Scientist: The target is 5-oxoprolinase subunit A from Corynebacterium glutamicum.

Target sequence: MTTIDLNSDLGESYGSWVMGNDVAVLDLVSSANIACGFHAGDATVLFKTVRAAHARHVRIGAHIGYNDIAGFGRRNLDVAHDDLVAETIYQIGAIQAAAKASGAVVEYVKPHGALYNTIAVDEAQAAAVIEGIKLVNPELSLMALAGSQIVEQARAAGLQVEQETFADRAYTADGQLVSRKLPGAVLHDPETAARQALAFATGQPITAITGESVLVDANSICVHGDNPQALALVEKIVTTLAAHEVQVSHAR

Starting binder: SAEELKEEIQKAWQEIKDLDDDAYRDPNTTPEEREARNNRITALNLQIQYLLYQLYEYYQRYQRQQ

Modelled complex:
Amino acid sequence: MTTIDLNSDLGESYGSWVMGNDVAVLDLVSSANIACGFHAGDATVLFKTVRAAHARHVRIGAHIGYNDIAGFGRRNLDVAHDDLVAETIYQIGAIQAAAKASGAVVEYVKPHGALYNTIAVDEAQAAAVIEGIKLVNPELSLMALAGSQIVEQARAAGLQVEQETFADRAYTADGQLVSRKLPGAVLHDPETAARQALAFATGQPITAITGESVLVDANSICVHGDNPQALALVEKIVTTLAAHEVQVSHAR
Amino acid sequence: SAEELKEEIQKAWQEIKDLDDDAYRDPNTTPEEREARNNRITALNLQIQYLLYQLYEYYQRYQRQQ
């Protein structure tokens, strides 16, 4: 049986300010990256989102960010090693408590925004995140950008790593994400995004923006549910995978 | 309208993602450029929060009219 994990960012509402449609997304994905309160979310949103994911048998991941509510975790911050270690531990601890209270467990960590991007190239920031994860629970896996330097850095440090790819983004011939500034960087056609998702799920090459075949290792595919067009794209991905006997599952 | 608010939110959100992506791709960013980028991201996030509040108020008025 061929399986692939689909993941999405959830729990990013804050008080009365709602972002996205978490319930609709939870019905379609196998893993949920749940905001831990530093970049988005609050205690109530975190707890409700964990319970909703658990009730749907969706795997729960700590979606940790820089301490940056004002920038939604997308500001490029210079955080000292010991502070980033502590911030990593704090956020994992918060969601672990909510999960325990719900009879669930947290199984992985996926960083958010600027932290996600920074650790893909900054070995010092990556080391702090890796240390924080290991101090909490070295059995937690790290979900990180496929083909980035943190993949090998984290593995060398003893963590399991899940390589993440994106169905709705164009790739270069070298297997890197195309800059968001360039035309064609975001794939809006559901059929095109679904074919790319299928290629990731079956270990087949994708088509780079320049036309070449390129192989990108994928353990999980990120999808978005923050608007109706994004949900329609996810639904197309799910039906396409099912039509080719690929099961959406986090089973390892 | 609610649709216009949603479009403005998406535009601002997209600009934040683009700014974040730029930070990842430019190893020669000066401290002053980093500060300016971060200030722009803060301003855009405040705009999004304000637009979300307007959207919430729009739906509350609709609910009361039902």

Colleague: Every structure and binding outcome here is a computed prediction, not a measurement.

Scientist: The first trial changes the binder with K17E, R25A, N38Y and I41Y. What happens?

Colleague: Computed binding drops sharply, so the starting design remains the running best. Originally, K17 and R25 on the binder's first helix lie against the target's R180 and S179, while N38 and I41 on the second meet its R75. Tyrosines may crowd that loop, but the variant has no reliable placement to check.

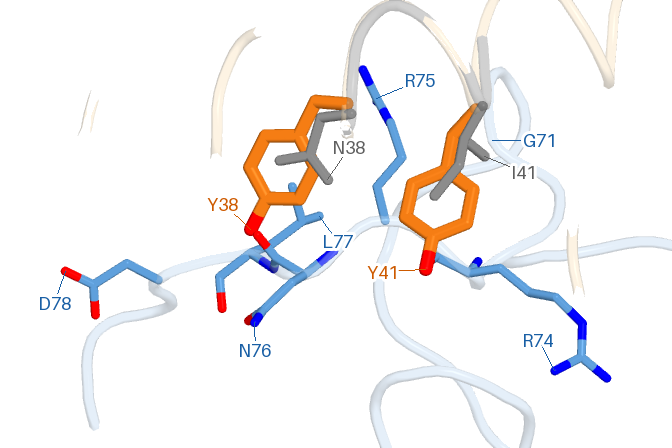
I41Y and N38Y overlaid on the earlier pose near target R74, R75 and N76, with old side chains gray, new ones orange and target residues blue. Dashes in these pictures mark polar contacts in a single prediction; the text goes by what most predictions agree on, which may be fewer bonds.

Scientist: What about W13D alone?

Colleague: It is expected to enhance affinity and becomes the running best. The first-helix tryptophan rested on target F72, whereas the aspartate sits near the similarly charged target D226, which hardly explains a gain. The benefit may be indirect: binder Y24 leaves target V121 and hydrogen-bonds to T118 and the backbone of A114.

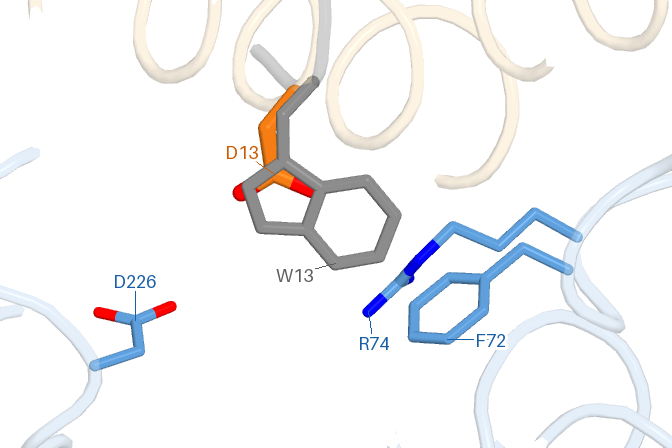
W13D with target F72, R74 and D226.

Scientist: And K17Y on top of that?

Colleague: That is predicted to bind much more weakly and is dropped. Like the lysine, the tyrosine lies against target R74 and R180, and it even adds a hydrogen bond to R74. But binder Y24 returns to target V121 and loses its new bonds, so the ring may disturb how the helix sits.

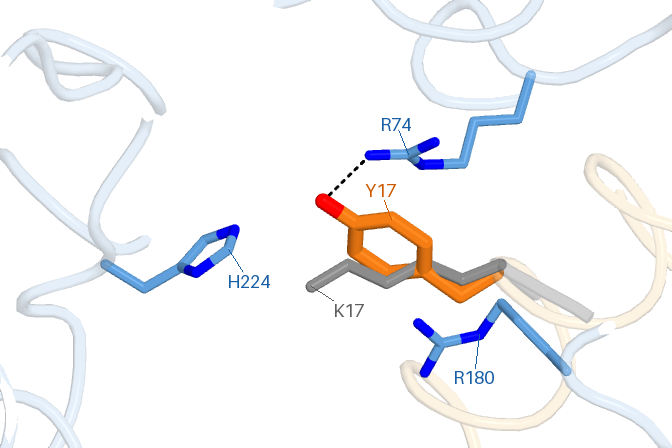
K17Y with target R74, R180 and H224.

Scientist: How do I16L, A23D, N38R and R40G fare together?

Colleague: They score far below the running best. Beforehand, binder I16 touches target R74, A23 grazes N76, N38 hydrogen-bonds to the N76 backbone, and R40 has no lasting partner. Glycine could loosen the second helix, but the model cannot place this variant confidently, so the cause stays open.

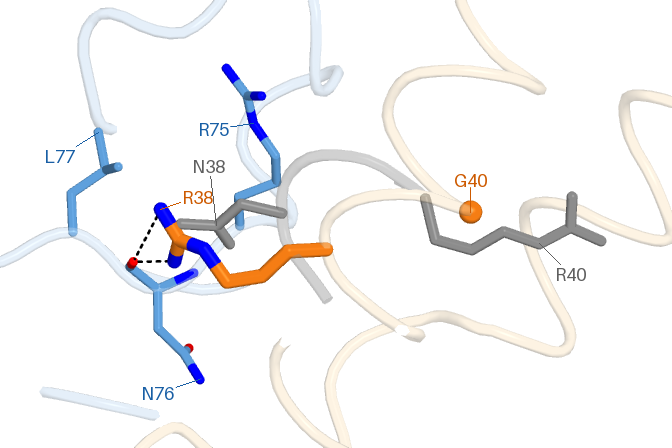
N38R and R40G with target R75, N76 and L77.

Scientist: What does the pair I16S and K17L do?

Colleague: Computed binding goes up, and both changes are carried forward. The serine adds a hydrogen bond to target R74. The leucine keeps contact with target R74 and R180 without putting a positive charge between them. Binder D13 now bonds to R74, taking over the salt bridge from D20, while binder T42 loses its bond to target R75. Either change could be responsible.

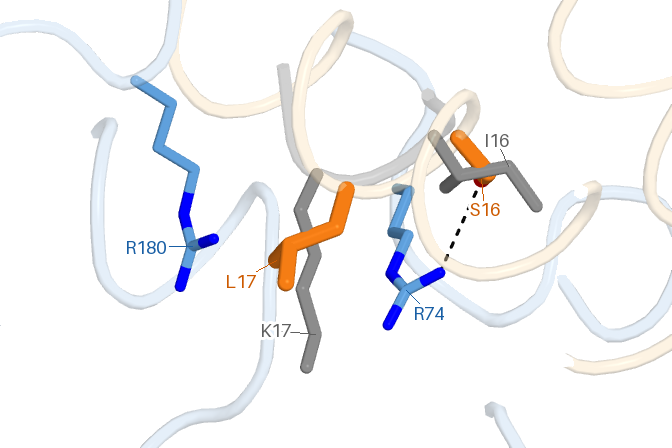
K17L and I16S with target R74 and R180.

Scientist: Suppose we add L17Y, D20L, D21Q and R34K?

Colleague: That design is far less likely to bind, by the model, and is set aside. Leucine at 20 cannot make the aspartate's hydrogen bonds to target N117 and the A114 backbone. Glutamine at 21 gives up a salt bridge with target R169 and a bond to the R180 backbone. These losses, perhaps with the tyrosine's bulk, seem to outweigh a new salt bridge from binder K34 to target D78.

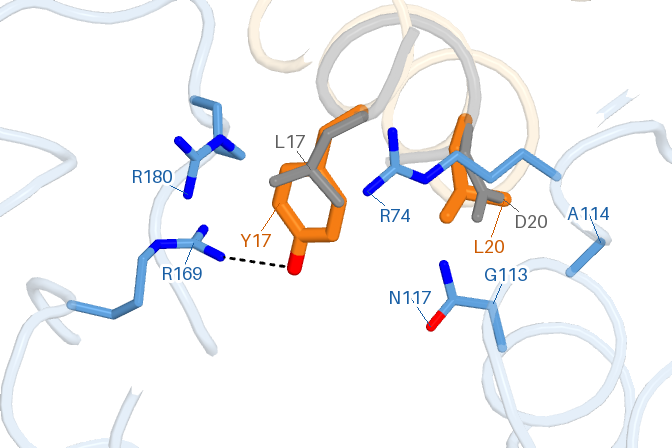
D20L and L17Y with target R74, A114, N117 and R180.

Scientist: What about Q49V, on the second helix?

Colleague: Predicted binding is essentially unchanged, so the running best keeps its glutamine. That residue only brushes the target's Y14, and the valine rests on the target's W17. A small hydrophobic contact here apparently adds little.

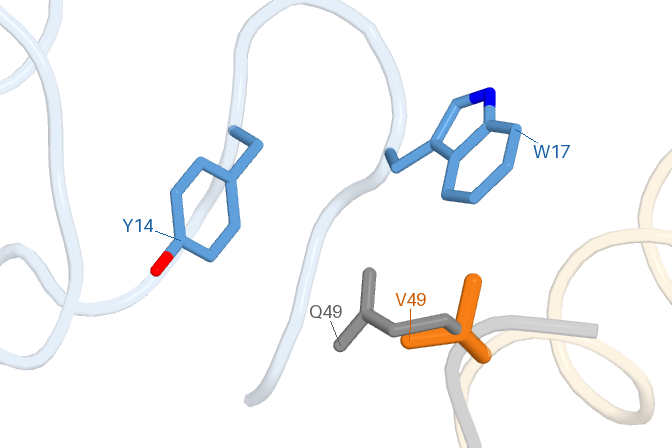
Q49V with target Y14 and W17.

Scientist: And S16L, L17K, R25Y and I41G?

Colleague: They are expected to reduce affinity greatly, and none is kept. No dependable pose emerges. The changes remove the hydroxyl that bonds to target R74, restore a positive charge near its arginines, replace the arginine that bonds to its L177 backbone, and strip the side chain covering its G71, R74 and R75. Any of these could matter.

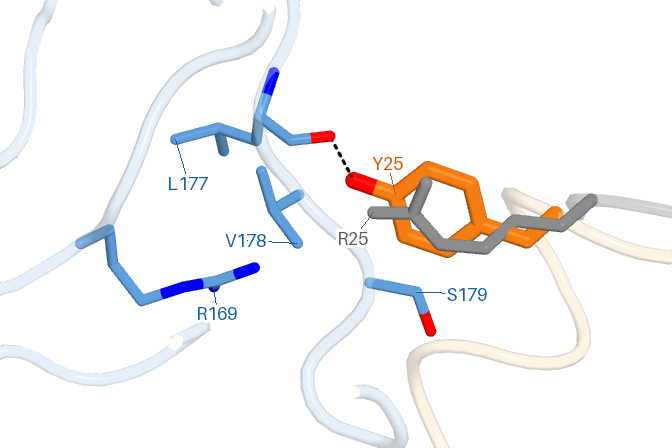
R25Y with target R169, L177, V178 and S179.

Scientist: How does R25L with Q49I compare?

Colleague: It scores below the running best. Isoleucine at 49 only skims target Y14, as glutamine did. Leucine at 25 still touches target S179 but loses the L177 backbone bond, and binder D21 trades its bond to the target R180 backbone for a salt bridge with that residue. Those backbone bonds may be worth more than relieving the repulsion between binder R25 and target R169.

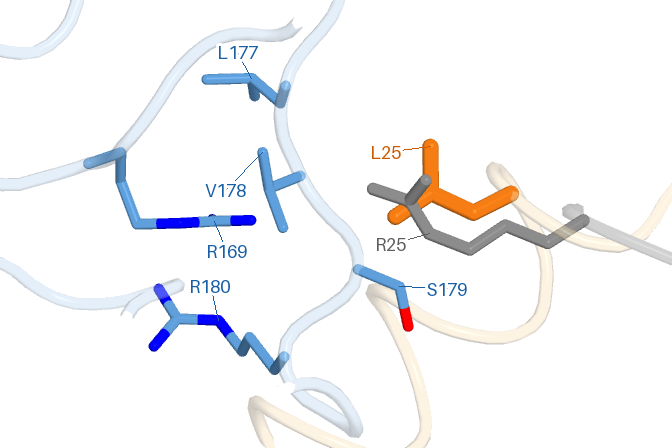
R25L with target R169, L177, S179 and R180.

Scientist: What comes of L17A, D20Y, D21Q and N45E?

Colleague: Computed binding falls steeply, so the running best stands. The variant's position is uncertain. It shortens the side chain lying on target R74 and R180, removes the aspartates that engage target N117 and R169, and replaces the asparagine that bonds to the target's I69 and A70 backbone. Their separate effects are unknown.

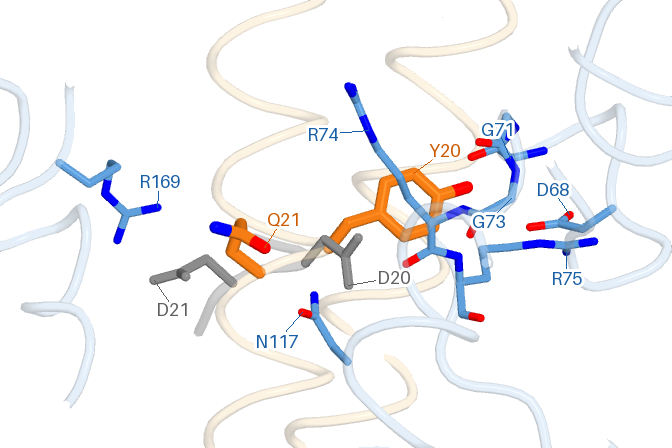
D20Y and D21Q overlaid on the earlier pose near target R74, N117 and R169.

Scientist: And S16D, D21A, D22N and Y24M?

Colleague: This set is predicted to bind far more weakly and is discarded. In the running best, D21 and D22 pair with target R169 and K181, Y24 bonds to target N76, A114 and T118, and S16 bonds to target R74. Losing those charges and the tyrosine hydroxyl is a plausible cause, though there is no trustworthy pose to confirm it.

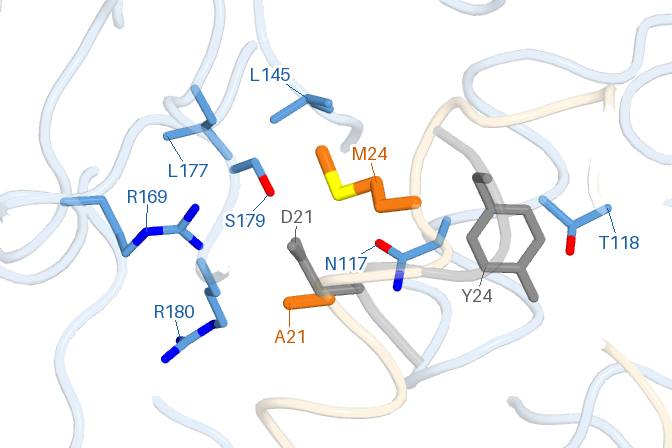
Y24M and D21A with target N117, T118, R169 and R180.

Scientist: What about D13S, L17M, N38S and Q49W?

Colleague: They score well below the running best. The tryptophan reaches target W17 and I69, and the methionine keeps the leucine's contacts. However, serine at 13 loses the salt bridge with target R74, serine at 38 loses the bond to the target N76 backbone, and binder R34 leaves N76. Extra hydrophobic contact apparently fails to compensate.

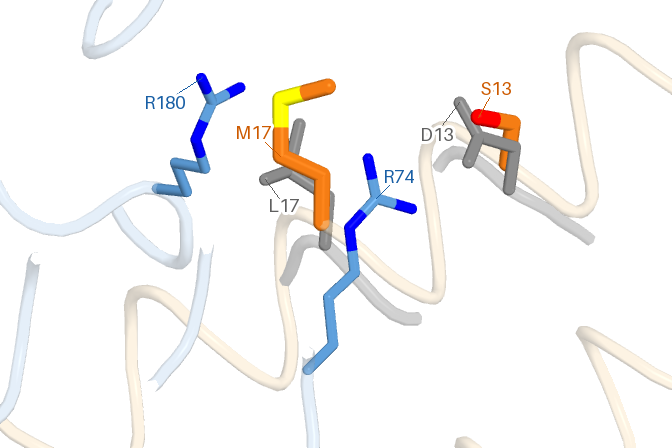
D13S and L17M with target R74 and R180.

Scientist: How about D22A with N45E?

Colleague: The pair is expected to reduce affinity sharply and is not kept. Alanine cannot form the salt bridge with target K181, and glutamate lacks the amide hydrogens that asparagine can offer to backbone oxygens at target I69 and A70. Without a settled pose, neither change can be singled out.

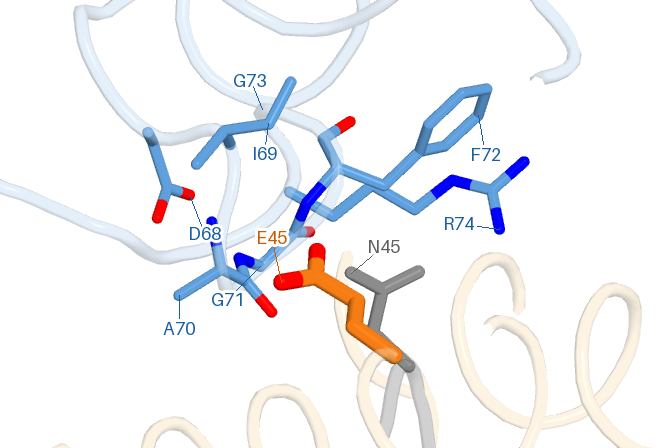
N45E overlaid on the earlier pose near target I69, A70, G71 and R74.

Scientist: What do Q14K, L17V, L52N and L55Y do?

Colleague: Computed binding stays about level, and the running best is retained. Valine at 17 still meets target R74 and R180. The new residues at 14, 52 and 55 have no steady partners, giving up contacts with target R180, Y14 and V18 respectively, and binder D13 loses its backbone bond to R74. These contacts seem dispensable in this combination.

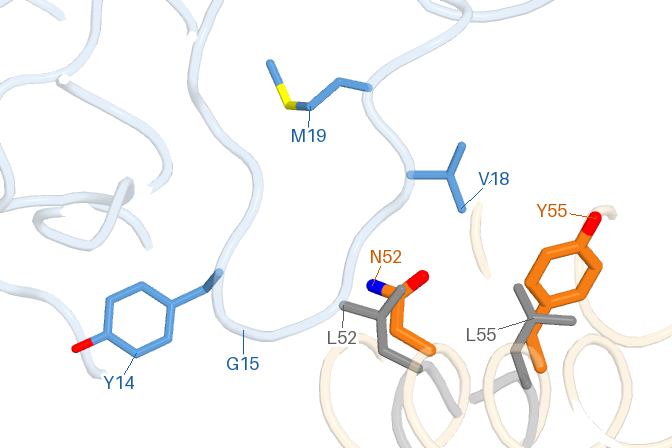
L52N and L55Y with target Y14, V18 and M19.

Scientist: And Q14D, R34K, N45E and Q49R?

Colleague: That design is predicted to bind more tightly and becomes the running best. Binder E45 forms a salt bridge with target R74 and lies against G71 and F72. R49 rests on target W17 and takes over the I69 and A70 backbone bonds that N45 made. This handover may explain why N45E is accommodated here, though it appeared in weaker predictions without R49. Binder K34 also pairs with target D78, while D14 only grazes R180. No single change can claim the gain.

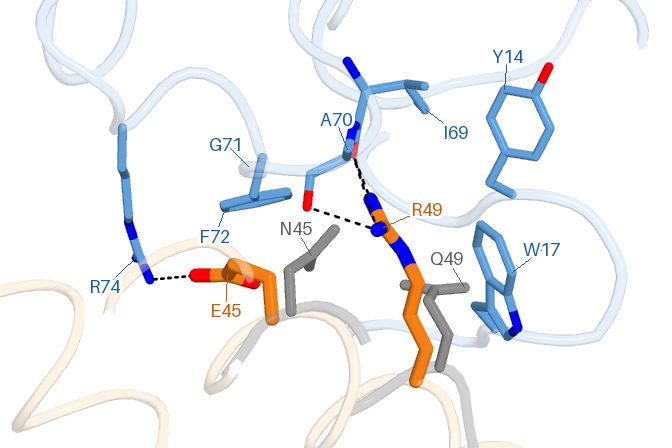
N45E and Q49R with target W17, I69, A70 and R74.

Scientist: What happens with L17K, N38R, R49V and Y58H?

Colleague: Computed binding goes down a long way, so these are dropped. Valine at 49 keeps touching target W17 but cannot bond to the I69 and A70 backbone, and lysine at 17 brings positive charge near target R180. Binder R38 gains a salt bridge with target D78, but K34 loses its own. Position 58 stays off the interface. Valine was neutral beside N45, so it may cost more once position 45 no longer supplies those backbone bonds.

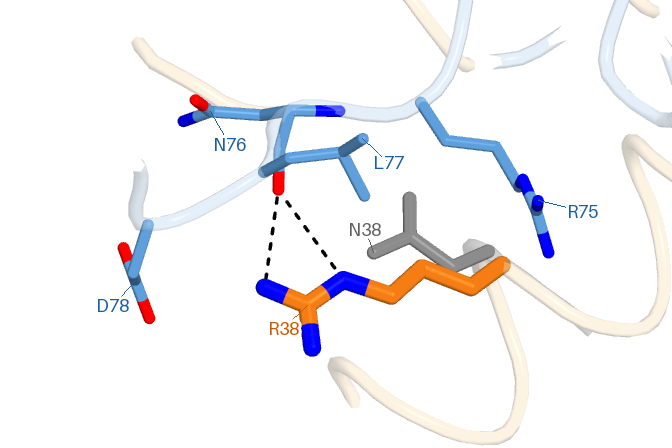
N38R with target R75, N76 and D78.

Scientist: Which design is best overall?

Colleague: The one carrying W13D, Q14D, I16S, K17L, R34K, N45E and Q49R. It is predicted to bind far more tightly than the start, with a confidently modelled interface.

Final binder: SAEELKEEIQKADDESLDLDDDAYRDPNTTPEEKEARNNRITALELQIRYLLYQLYEYYQRYQRQQ

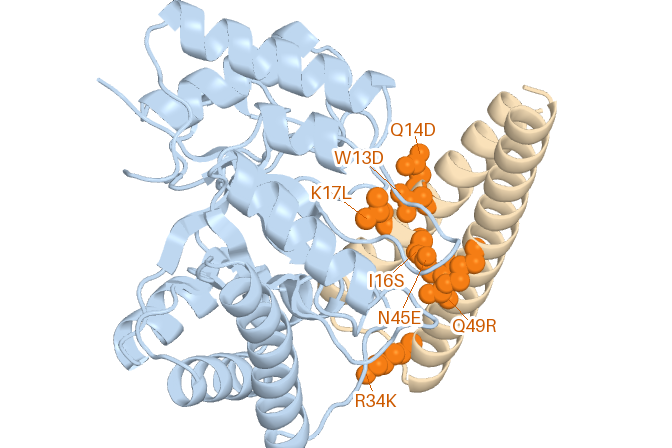
The whole final complex, with the target pale blue, the binder pale orange and side chains that differ from the start as orange spheres.

Scientist: So what does this target want from a binder?

Colleague: The predictions favor acidic and polar groups facing its basic loops. Binder D13, S16 and E45 surround target R74, while D21 and D22 pair with target R169 and K181. Binder D20 and Y24 hydrogen-bond around target A114, N117 and T118. Position 17 suits a compact aliphatic side chain, leucine or perhaps valine.

They also favor hydrogen bonds to the target's exposed backbone: from binder R25 to L177, from N38 to N76, and from N45 or R49 to I69 and A70. Binder I41 covers target R74 and R75, and K34 meets target D78.

The predictions argue against tyrosine at 17 and, less directly, against lysine there, removing the aspartates at 20 to 22, or using E45 without a backbone partner at 49. Most of these preferences come from combined changes, so they remain inferences.